The target was the Ner winged helix-turn-helix DNA-binding domain-containing protein from Tistrella.

Target sequence: MTLSVPTDPYVRTAWIVMQLRLRNTSLAEIARAHGWSKSVVSQALRSPLYLQEVAIADALDLTPEALFPERYDAAGHRRHPVKSTARSGGRNVEGKRPRRHAGAA

Starting nanobody binder, numbered sequentially along the chain: AVQLQASGGGFVQPGGSLRLSCAASGFIFSYKIMGWFRQAPGKEREFVSAIYPNGDSTYYADSVKGRFTISRDNSKNTVYLQMNSLRAEDTATYYCAARNVGKGPPSDEEAYRYWGQGTQVTVSS

Co-folded model of the target and the binder:
């Protein structure tokens, strides 16, 4: 089955949320798995945040070009700068909340 | 085409160590949950360990906690399993597998879409 990605930005946003739910995932789960804030993943729906848009597309088994075609030119090159991910630290092994302490990051 | 190539298995005495590697291609490795499963002859395949994309979230079956360590190197598209203090009961074919990020436990075998061919680990006295 080929997915038909809506072209209207409001319809596409709702469609993405629905498709993620059907796959038992969410923008929040993507954020947690990558150590990103929920808001930065959500912002990628409206703004060209490369790392987050690729993660959303990957969760849907799509390329970022297929999901956000307006962000790429006819040759497939991205129209916007690629930026480093913003990351908060995570816990491993014990599954506890990210460490903080003292001021950094 | 998706490929998961597991290696590093072999014969080892009880108390010994092995390091398994699994090189991945055909998908965006850095966005997947990676897991290790194992199957001994005549037994069901069982979860061993998993690691999330951020590399900080790791999970282990109770039978291997404290002895096995999972890690990943996203620049090499490779997941590792360091196995220390090996026991006869660890003898199995070890499979690496990959799944999309999602809710539910990382031990849920049915969530893993991509599977390697496995590498044999034999612990004999």
């Amino acid at each position: 089955m080929t997915l038909s990605v809506p072209t209207d930005p409001y319809v596409r946003t709702a469609w993405i949320v629905m498709q993620l739910r059907l796959r038992n995932t969410s923008l929040a789960e993507i954020a947690r798995a990558h150590g990103w804030s929920k808001s930065v993943v959500s912002q990628a729906l409206r703004s060209p945040l490369y790392l987050q848009e690729v993660a959303i597309a990957d969760a849907l088994d799509l390329t970022p070009e297929a999901l956000f075609p307006e962000r790429y030119d006819a040759a497939g090159h991205r129209r916007h700068p690629v930026k480093s991910t913003a990351r908060s630290g995570g816990r491993n092994v014990e599954g506890k909340r990210p460490r903080r302490h003292a001021g950094a990051a | 085409a998706v490929q998961l190539q597991a290696s590093g298995g072999g014969f080892v005495q009880p108390g010994g160590s092995l390091r398994l590697s699994c090189a991945a291609s055909g998908f965006i490795f850095s966005y997947k949950i990676m897991g290790w499963f194992r199957q001994a002859p005549g037994k069901e395949r069982e979860f061993v360990s998993a690691i999330y994309p951020n590399g900080d979230s790791t999970y282990y079956a109770d039978s291997v906690k404290g002895r096995f360590t999972i890690s990943r190197d996203n620049s090499k598209n490779t997941v590792y399993l360091q196995m220390n203090s090996l026991r006869a009961e660890d003898t199995a074919t070890y499979y690496c597998a990959a799944r999309n990020v999602g809710k539910g436990p990382p031990s849920d075998e049915e969530a893993y879409r991509y599977w390697g061919q496995g590498t044999q680990v034999t612990v004999s006295s």

Every structure and binding outcome described here was computed rather than measured.

## Mutant 1: Tyr31Leu and Pro53Trp

The binder's Tyr31, in CDR1, lay against target His34, Val54, Ala55 and Asp58 and hydrogen-bonded to the Leu51 backbone. Its Pro53, in CDR2, rested on target Ala33 and His34. The predicted consequence of Tyr31Leu with Pro53Trp was far worse binding. No reliable pose emerged, neither swap could be blamed individually, and the starting design remained the running best.

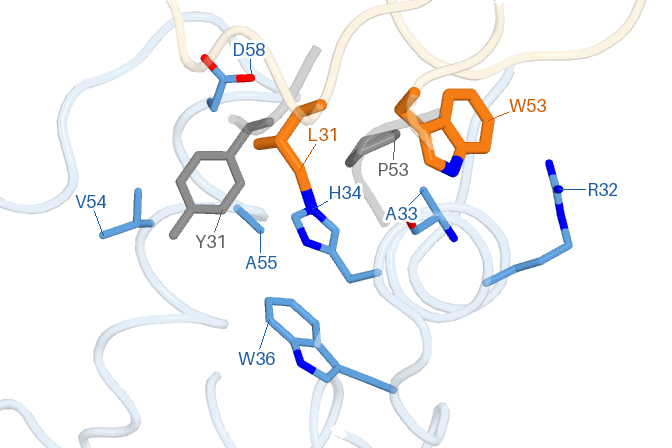
Tyr31Leu and Pro53Trp near target Ala33, His34, Val54 and Asp58, with old side chains gray, new ones orange and target residues blue. Here and below, any dashes link polar atoms that lie close in one sampled model; the discussion ignores those that don't recur across predictions.

## Mutant 2: Ser57Asn

Ser57, in the binder's CDR2, had no stable contact with the target. With Ser57Asn, predicted binding stayed put. The asparagine grazed target Arg32, while binder Asn54 lost its packing against target Ala33. These changes appeared to matter little, and the swap was not kept.

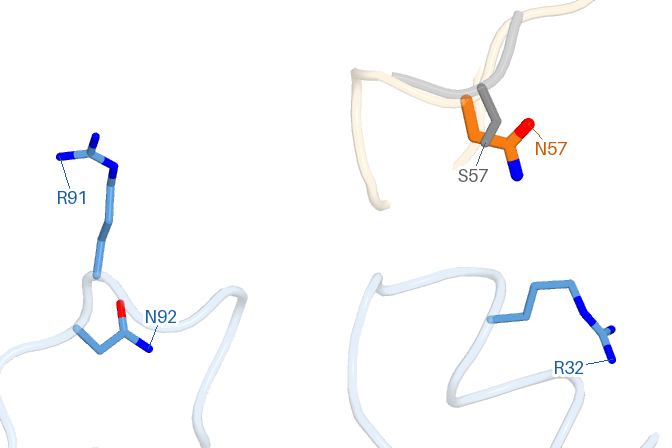
Ser57Asn with target Arg32, Arg91 and Asn92.

## Mutant 3: Gly102Met

The binder's Gly102, in CDR3, lightly touched target Asn24, Thr25 and Glu29. Against the running best, the computed outcome of Gly102Met was strongly negative. The mutant could not be placed with confidence. Glycine may be needed here for its small size or its unusual backbone freedom.

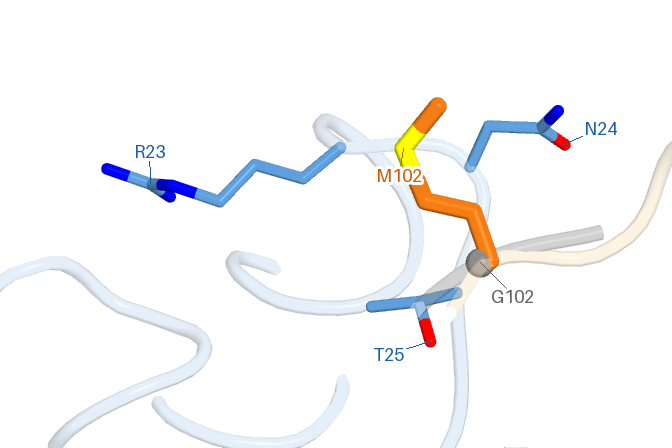
Gly102Met laid onto the earlier pose, beside target Arg23, Asn24 and Thr25.

## Mutant 4: Tyr31Phe

Tyr31Phe removed the hydroxyl from the binder tyrosine that bonded to the target's Leu51 backbone. What happened to modelled binding was that it held steady. The bond disappeared, but the ring still lay against target His34, Val54, Ala55 and Asp58, suggesting that packing mattered more than the hydroxyl. The running best kept tyrosine.

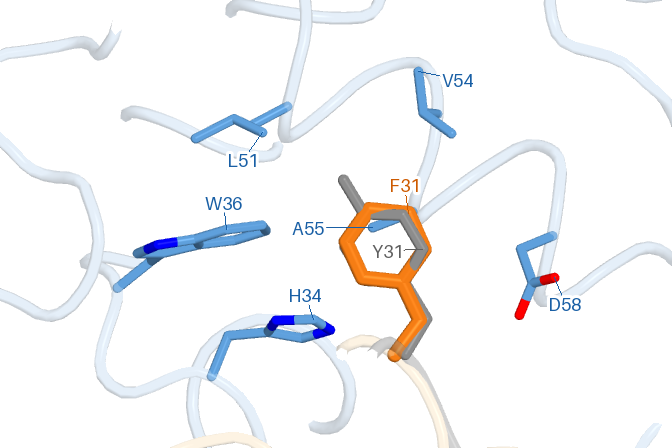
Tyr31Phe among target His34, Leu51, Val54, Ala55 and Asp58.

## Mutant 5: Asp56Arg and Ser57Asp

In CDR2, binder Asp56 formed a salt bridge with target Arg87, while binder Ser57 had no steady partner. With Asp56Arg and Ser57Asp, engagement was predicted to be enhanced, and both swaps entered the running best.

The new Arg56 made no lasting contact, and Asp57 only brushed target Arg32. However, binder Tyr52 now packed against that arginine, binder Tyr59 hydrogen-bonded to it, and binder Asn54 bonded to its backbone. The rearranged charges may have settled the loop around it, though neither swap was tested alone.

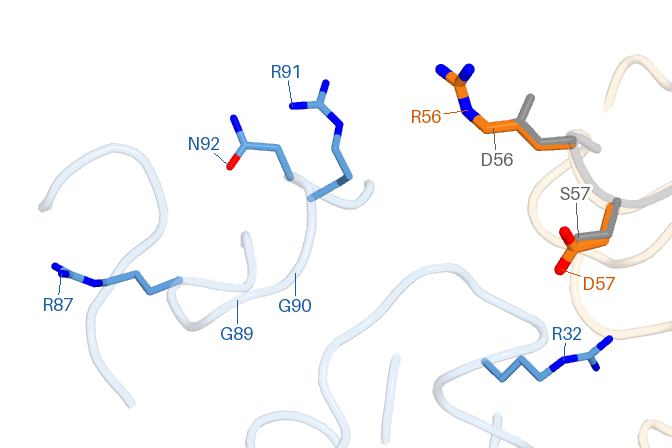
Asp56Arg and Ser57Asp with target Arg32, Arg87 and Arg91.

## Mutant 6: Glu110Asn

Glu110, in the binder's CDR3, made no persistent target contact. The result of Glu110Asn was that predicted binding held. The asparagine also found no partner, and the bond from binder Tyr59 to target Arg32 was lost, implying that it contributed little. The swap was set aside.

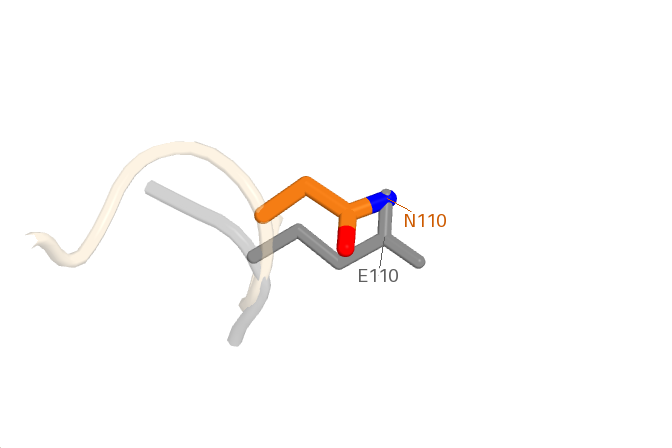
Glu110Asn, with no target residue close enough to be drawn.

## Mutant 7: Asp57Tyr and Asn100His

Binder Asp57 skimmed target Arg32, and binder Asn100, in CDR3, hydrogen-bonded to target Asp61. With Asp57Tyr and Asn100His, computed binding went down sharply. No dependable pose was found, so contacts could not show which of the larger side chains was responsible.

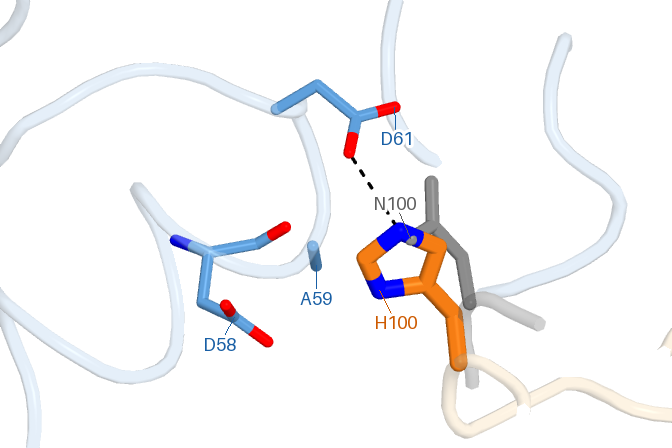
Asn100His beside target Asp58, Ala59 and Asp61.

## Mutant 8: Pro53Tyr

Pro53Tyr changed only the binder proline resting on target Ala33 and His34. Compared with the running best, the outcome was strongly negative for predicted binding, and no convincing complex emerged. A compact, rigid proline probably both shapes CDR2 and fits the end of this target helix in a way that tyrosine cannot.

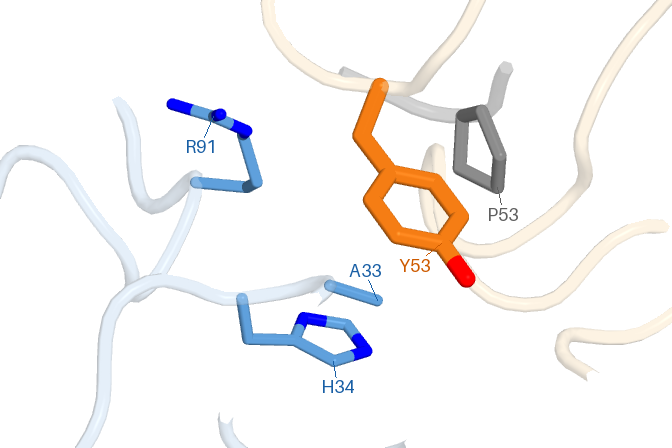
Pro53Tyr with target Ala33, His34 and Arg91.

## Mutant 9: Pro53Asn and Asn54Gln

Binder Pro53 and Asn54 both lay against target Ala33 and His34, and Asn54 also hydrogen-bonded to the target backbone at Arg32 and Ala33. What followed from Pro53Asn with Asn54Gln was a steep fall in expected binding. The pose became uncertain. Lost rigidity or a longer amide side chain could each have disturbed those bonds.

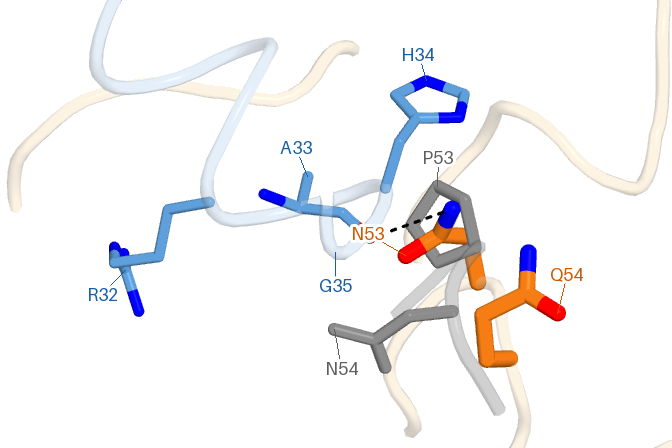
Pro53Asn and Asn54Gln beside target Arg32, Ala33, His34 and Gly35.

## Mutant 10: Ile28Leu

Ile28, in the binder's CDR1, made glancing contact with target Val54 and Asp58. Once the binder took on Ile28Leu, its predicted engagement was greatly enhanced, and the swap was carried forward. Leucine brushed the same residues as well as target Ala104. Its different branching may suit this edge of the interface, but such light contacts do not explain so large a gain.

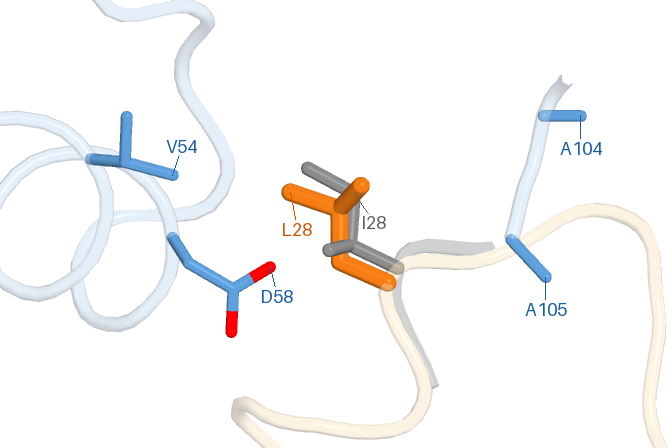
Ile28Leu with target Val54, Asp58, Ala104 and Ala105.

## Mutant 11: Tyr31Val and Asn54Tyr

Binder Tyr31 covered target His34, Val54, Ala55 and Asp58, while binder Asn54 held the backbone of target Arg32 and Ala33. The computed consequence of Tyr31Val with Asn54Tyr was much worse binding.

The pose shifted, and valine did not reach target Val54. The new tyrosine lay against target His34 and Gly35 and kept the main-chain bond to Ala33, but asparagine's side-chain bonds were gone. Either loss could have contributed.

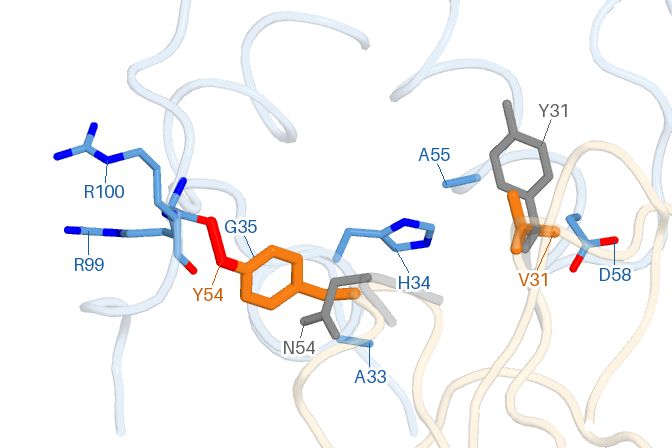
Tyr31Val and Asn54Tyr near target Ala33, His34, Gly35 and Asp58, with the old binder laid onto the new pose.

## Mutant 12: Asn100Asp

Asn100Asp altered the binder amide that hydrogen-bonded to target Asp61. Predicted binding went down. The new carboxylate sat near target Asp58 and Asp61, the binder moved, and its Tyr31 lost contact with target Asp58. Repulsion was the likely cause, since a hydrogen-bond donor had become a negative charge facing an acidic patch.

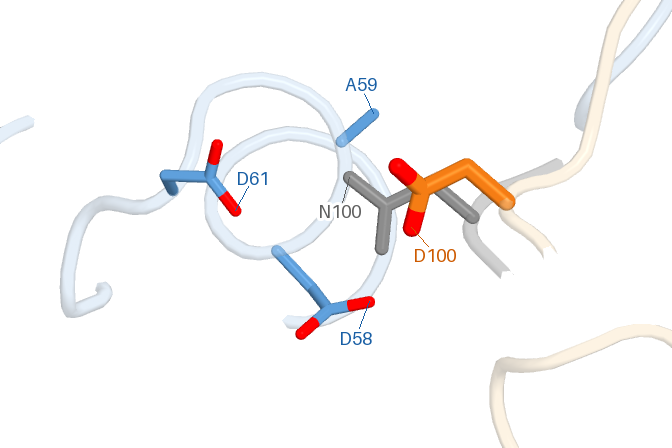
Asn100Asp beside target Asp58, Ala59 and Asp61.

## Mutant 13: Asn54Glu and Gly102His

Binder Asn54 bonded to the backbone of target Arg32 and Ala33, and binder Gly102 grazed target Asn24, Thr25 and Glu29. Computed against the running best, Asn54Glu with Gly102His was strongly negative for binding. No trustworthy pose resulted. Glutamate cannot donate asparagine's side-chain hydrogen bonds, and histidine may crowd CDR3, but the two effects were not separated.

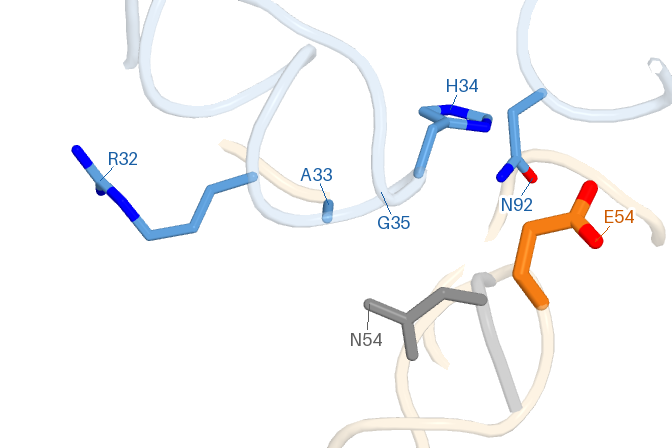
Asn54Glu laid onto the earlier pose, near target Arg32, Ala33, His34 and Gly35.

## Mutant 14: Val101Tyr

The binder's Val101, in CDR3, nestled against target Glu29, Ile30 and Ala33, and its backbone bonded to target Thr25. What happened with Val101Tyr was that modelled binding dropped steeply.

Tyrosine touched target Ile30, Ala33, His34 and Ala59 and hydrogen-bonded to His34. However, binder Tyr31 lost its packing on target Asp58, and binder Asn54 and Asn100 lost side-chain bonds to target Ala33 and Asp61, respectively. The large ring apparently made its contacts at its neighbours' expense.

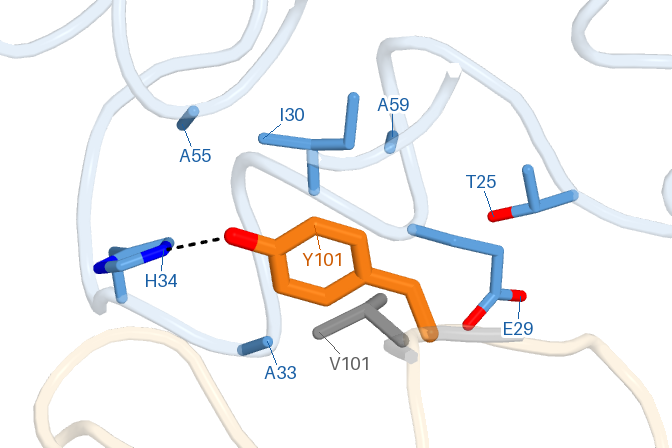
Val101Tyr among target Glu29, Ile30, Ala33, His34 and Ala59.

## Mutant 15: Tyr31Trp

Tyr31Trp enlarged the binder ring lying on target His34, Val54, Ala55 and Asp58. With this swap, engagement was predicted to be impaired. Tryptophan kept those partners, added target Leu51, Pro98 and His101, and bonded to the Leu51 backbone. The contacts do not account for the decline, although the site may prefer a single six-membered ring.

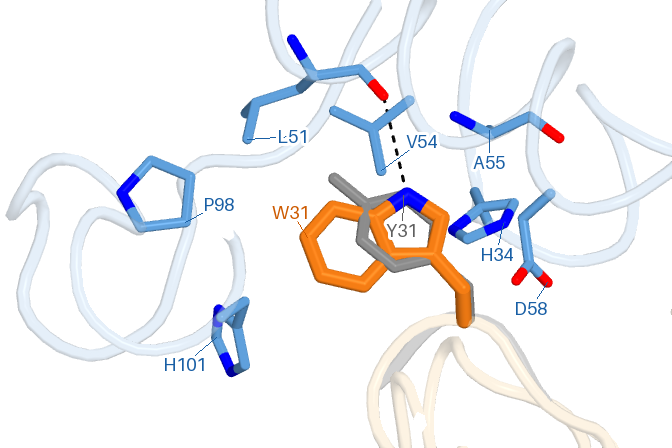
Tryptophan in the Tyr31Trp swap, with target His34, Leu51, Asp58, Pro98 and His101.

## Mutant 16: Pro53Ile and Asn100Tyr

Binder Pro53 sat on target Ala33 and His34, and binder Asn100 bonded to target Asp61. The result of Pro53Ile with Asn100Tyr was far worse predicted binding.

Isoleucine retained proline's partners, and tyrosine bonded to target Asp61 and the Asp58 backbone. Yet the pose moved, detaching binder Asn54 from target Ala33 and bringing binder Arg113 near the like-charged target Arg23. These costs probably outweighed the new bonds, whichever swap caused them.

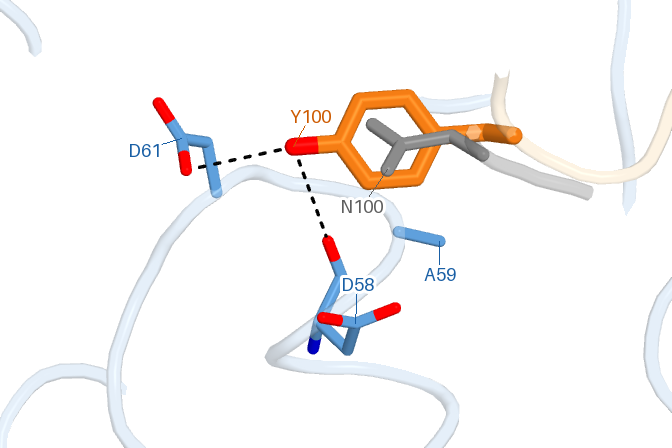
Asn100Tyr beside target Asp58, Ala59 and Asp61.

## Mutant 17: Gly104Asn

Gly104, in the binder's CDR3, only just reached target Asn24. With Gly104Asn, computed binding went up, and the swap joined the running best. The new amide hydrogen-bonded to Asn24, plausibly securing this target loop without displacing other contacts.

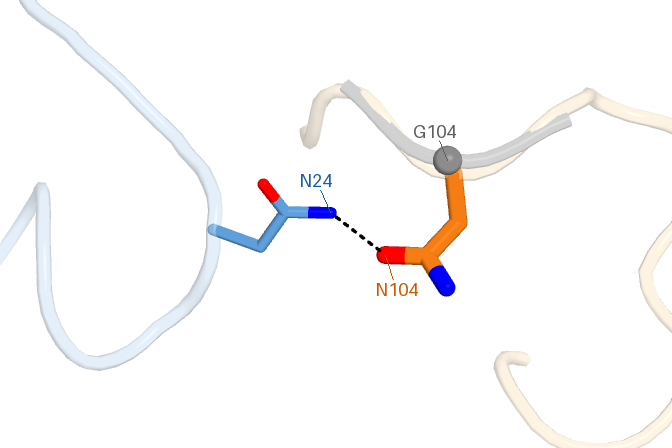
Gly104Asn with target Asn24.

## Mutant 18: Val101Asn

Val101Asn replaced the binder valine that packed against target Glu29, Ile30 and Ala33. Relative to the running best, the predicted outcome was negative for binding. Asparagine bonded to the target's Glu29 backbone but lost the Thr25 bond and Ala33 contact. Gains at target Arg32, including a salt bridge from binder Asp57, did not compensate. Together with Val101Tyr, this suggested a site suited to a small, nonpolar side chain.

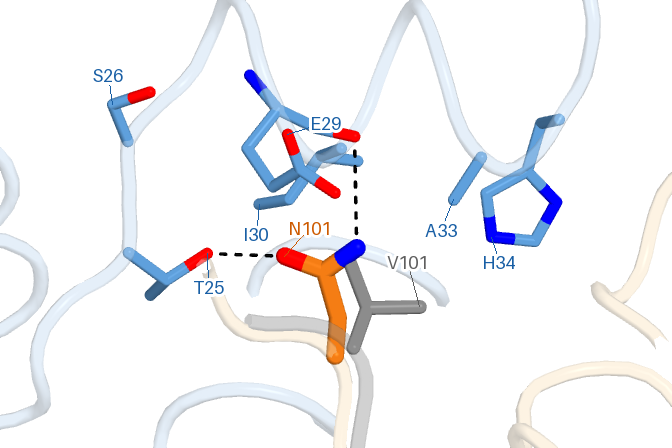
Val101Asn among target Thr25, Glu29, Ile30 and Ala33.

## Mutant 19: Glu110Asn

Glu110Asn recurred, now in a binder carrying Leu28 and Asn104, where Glu110 still lacked a steady target partner. Engagement was predicted to be preserved. Asparagine again made no stable contact, consistent with a position outside the interface, and the swap was not retained.

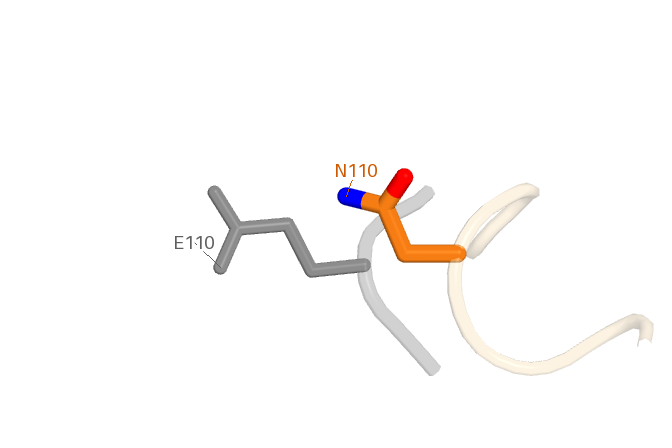
Glu110Asn, with no target residue near enough to appear.

## What the predictions favor

The overall best design carried Ile28Leu, Asp56Arg, Ser57Asp and Gly104Asn, and was predicted to bind far better than the starting nanobody.

Final sequence: AVQLQASGGGFVQPGGSLRLSCAASGFLFSYKIMGWFRQAPGKEREFVSAIYPNGRDTYYADSVKGRFTISRDNSKNTVYLQMNSLRAEDTATYYCAARNVGKNPPSDEEAYRYWGQGTQVTVSS

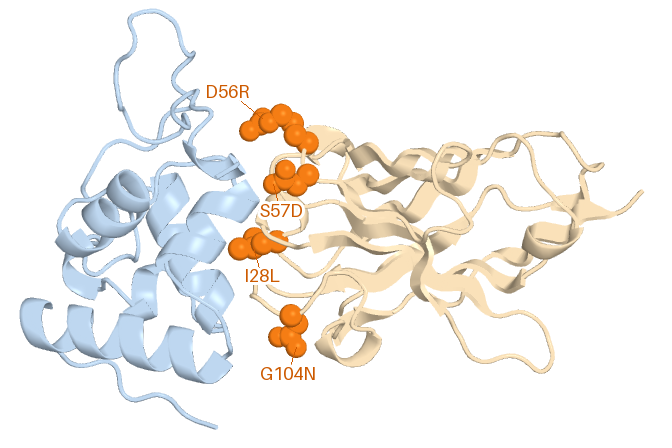
The whole final complex, with the target pale blue, the binder pale orange and the side chains changed from the start as orange spheres.

The predictions favor a binder that keeps a closely fitted core around target Ala33 and His34. On the binder, this means tyrosine or phenylalanine at 31, a compact proline at 53 and a small, nonpolar valine at 101. Binder Asn54 appears suited to bonding with the target backbone, although it was only changed alongside other residues. The target's acidic Asp58 and Asp61 are met by donors and positive charges, supplied in the final model by binder Asn100, Lys32 and Arg113.

Predicted gains came at the margins: leucine at binder position 28, the binder's Arg56 and Asp57 as a pair near target Arg32, and an amide at binder position 104 that joins the Lys103 backbone in holding target Asn24. The predictions argue against bulky side chains at binder positions 53, 101 and 102, tryptophan at 31, a polar amide at 101 and a negative charge at 100. Extra contacts brought no expected benefit when they displaced the existing core.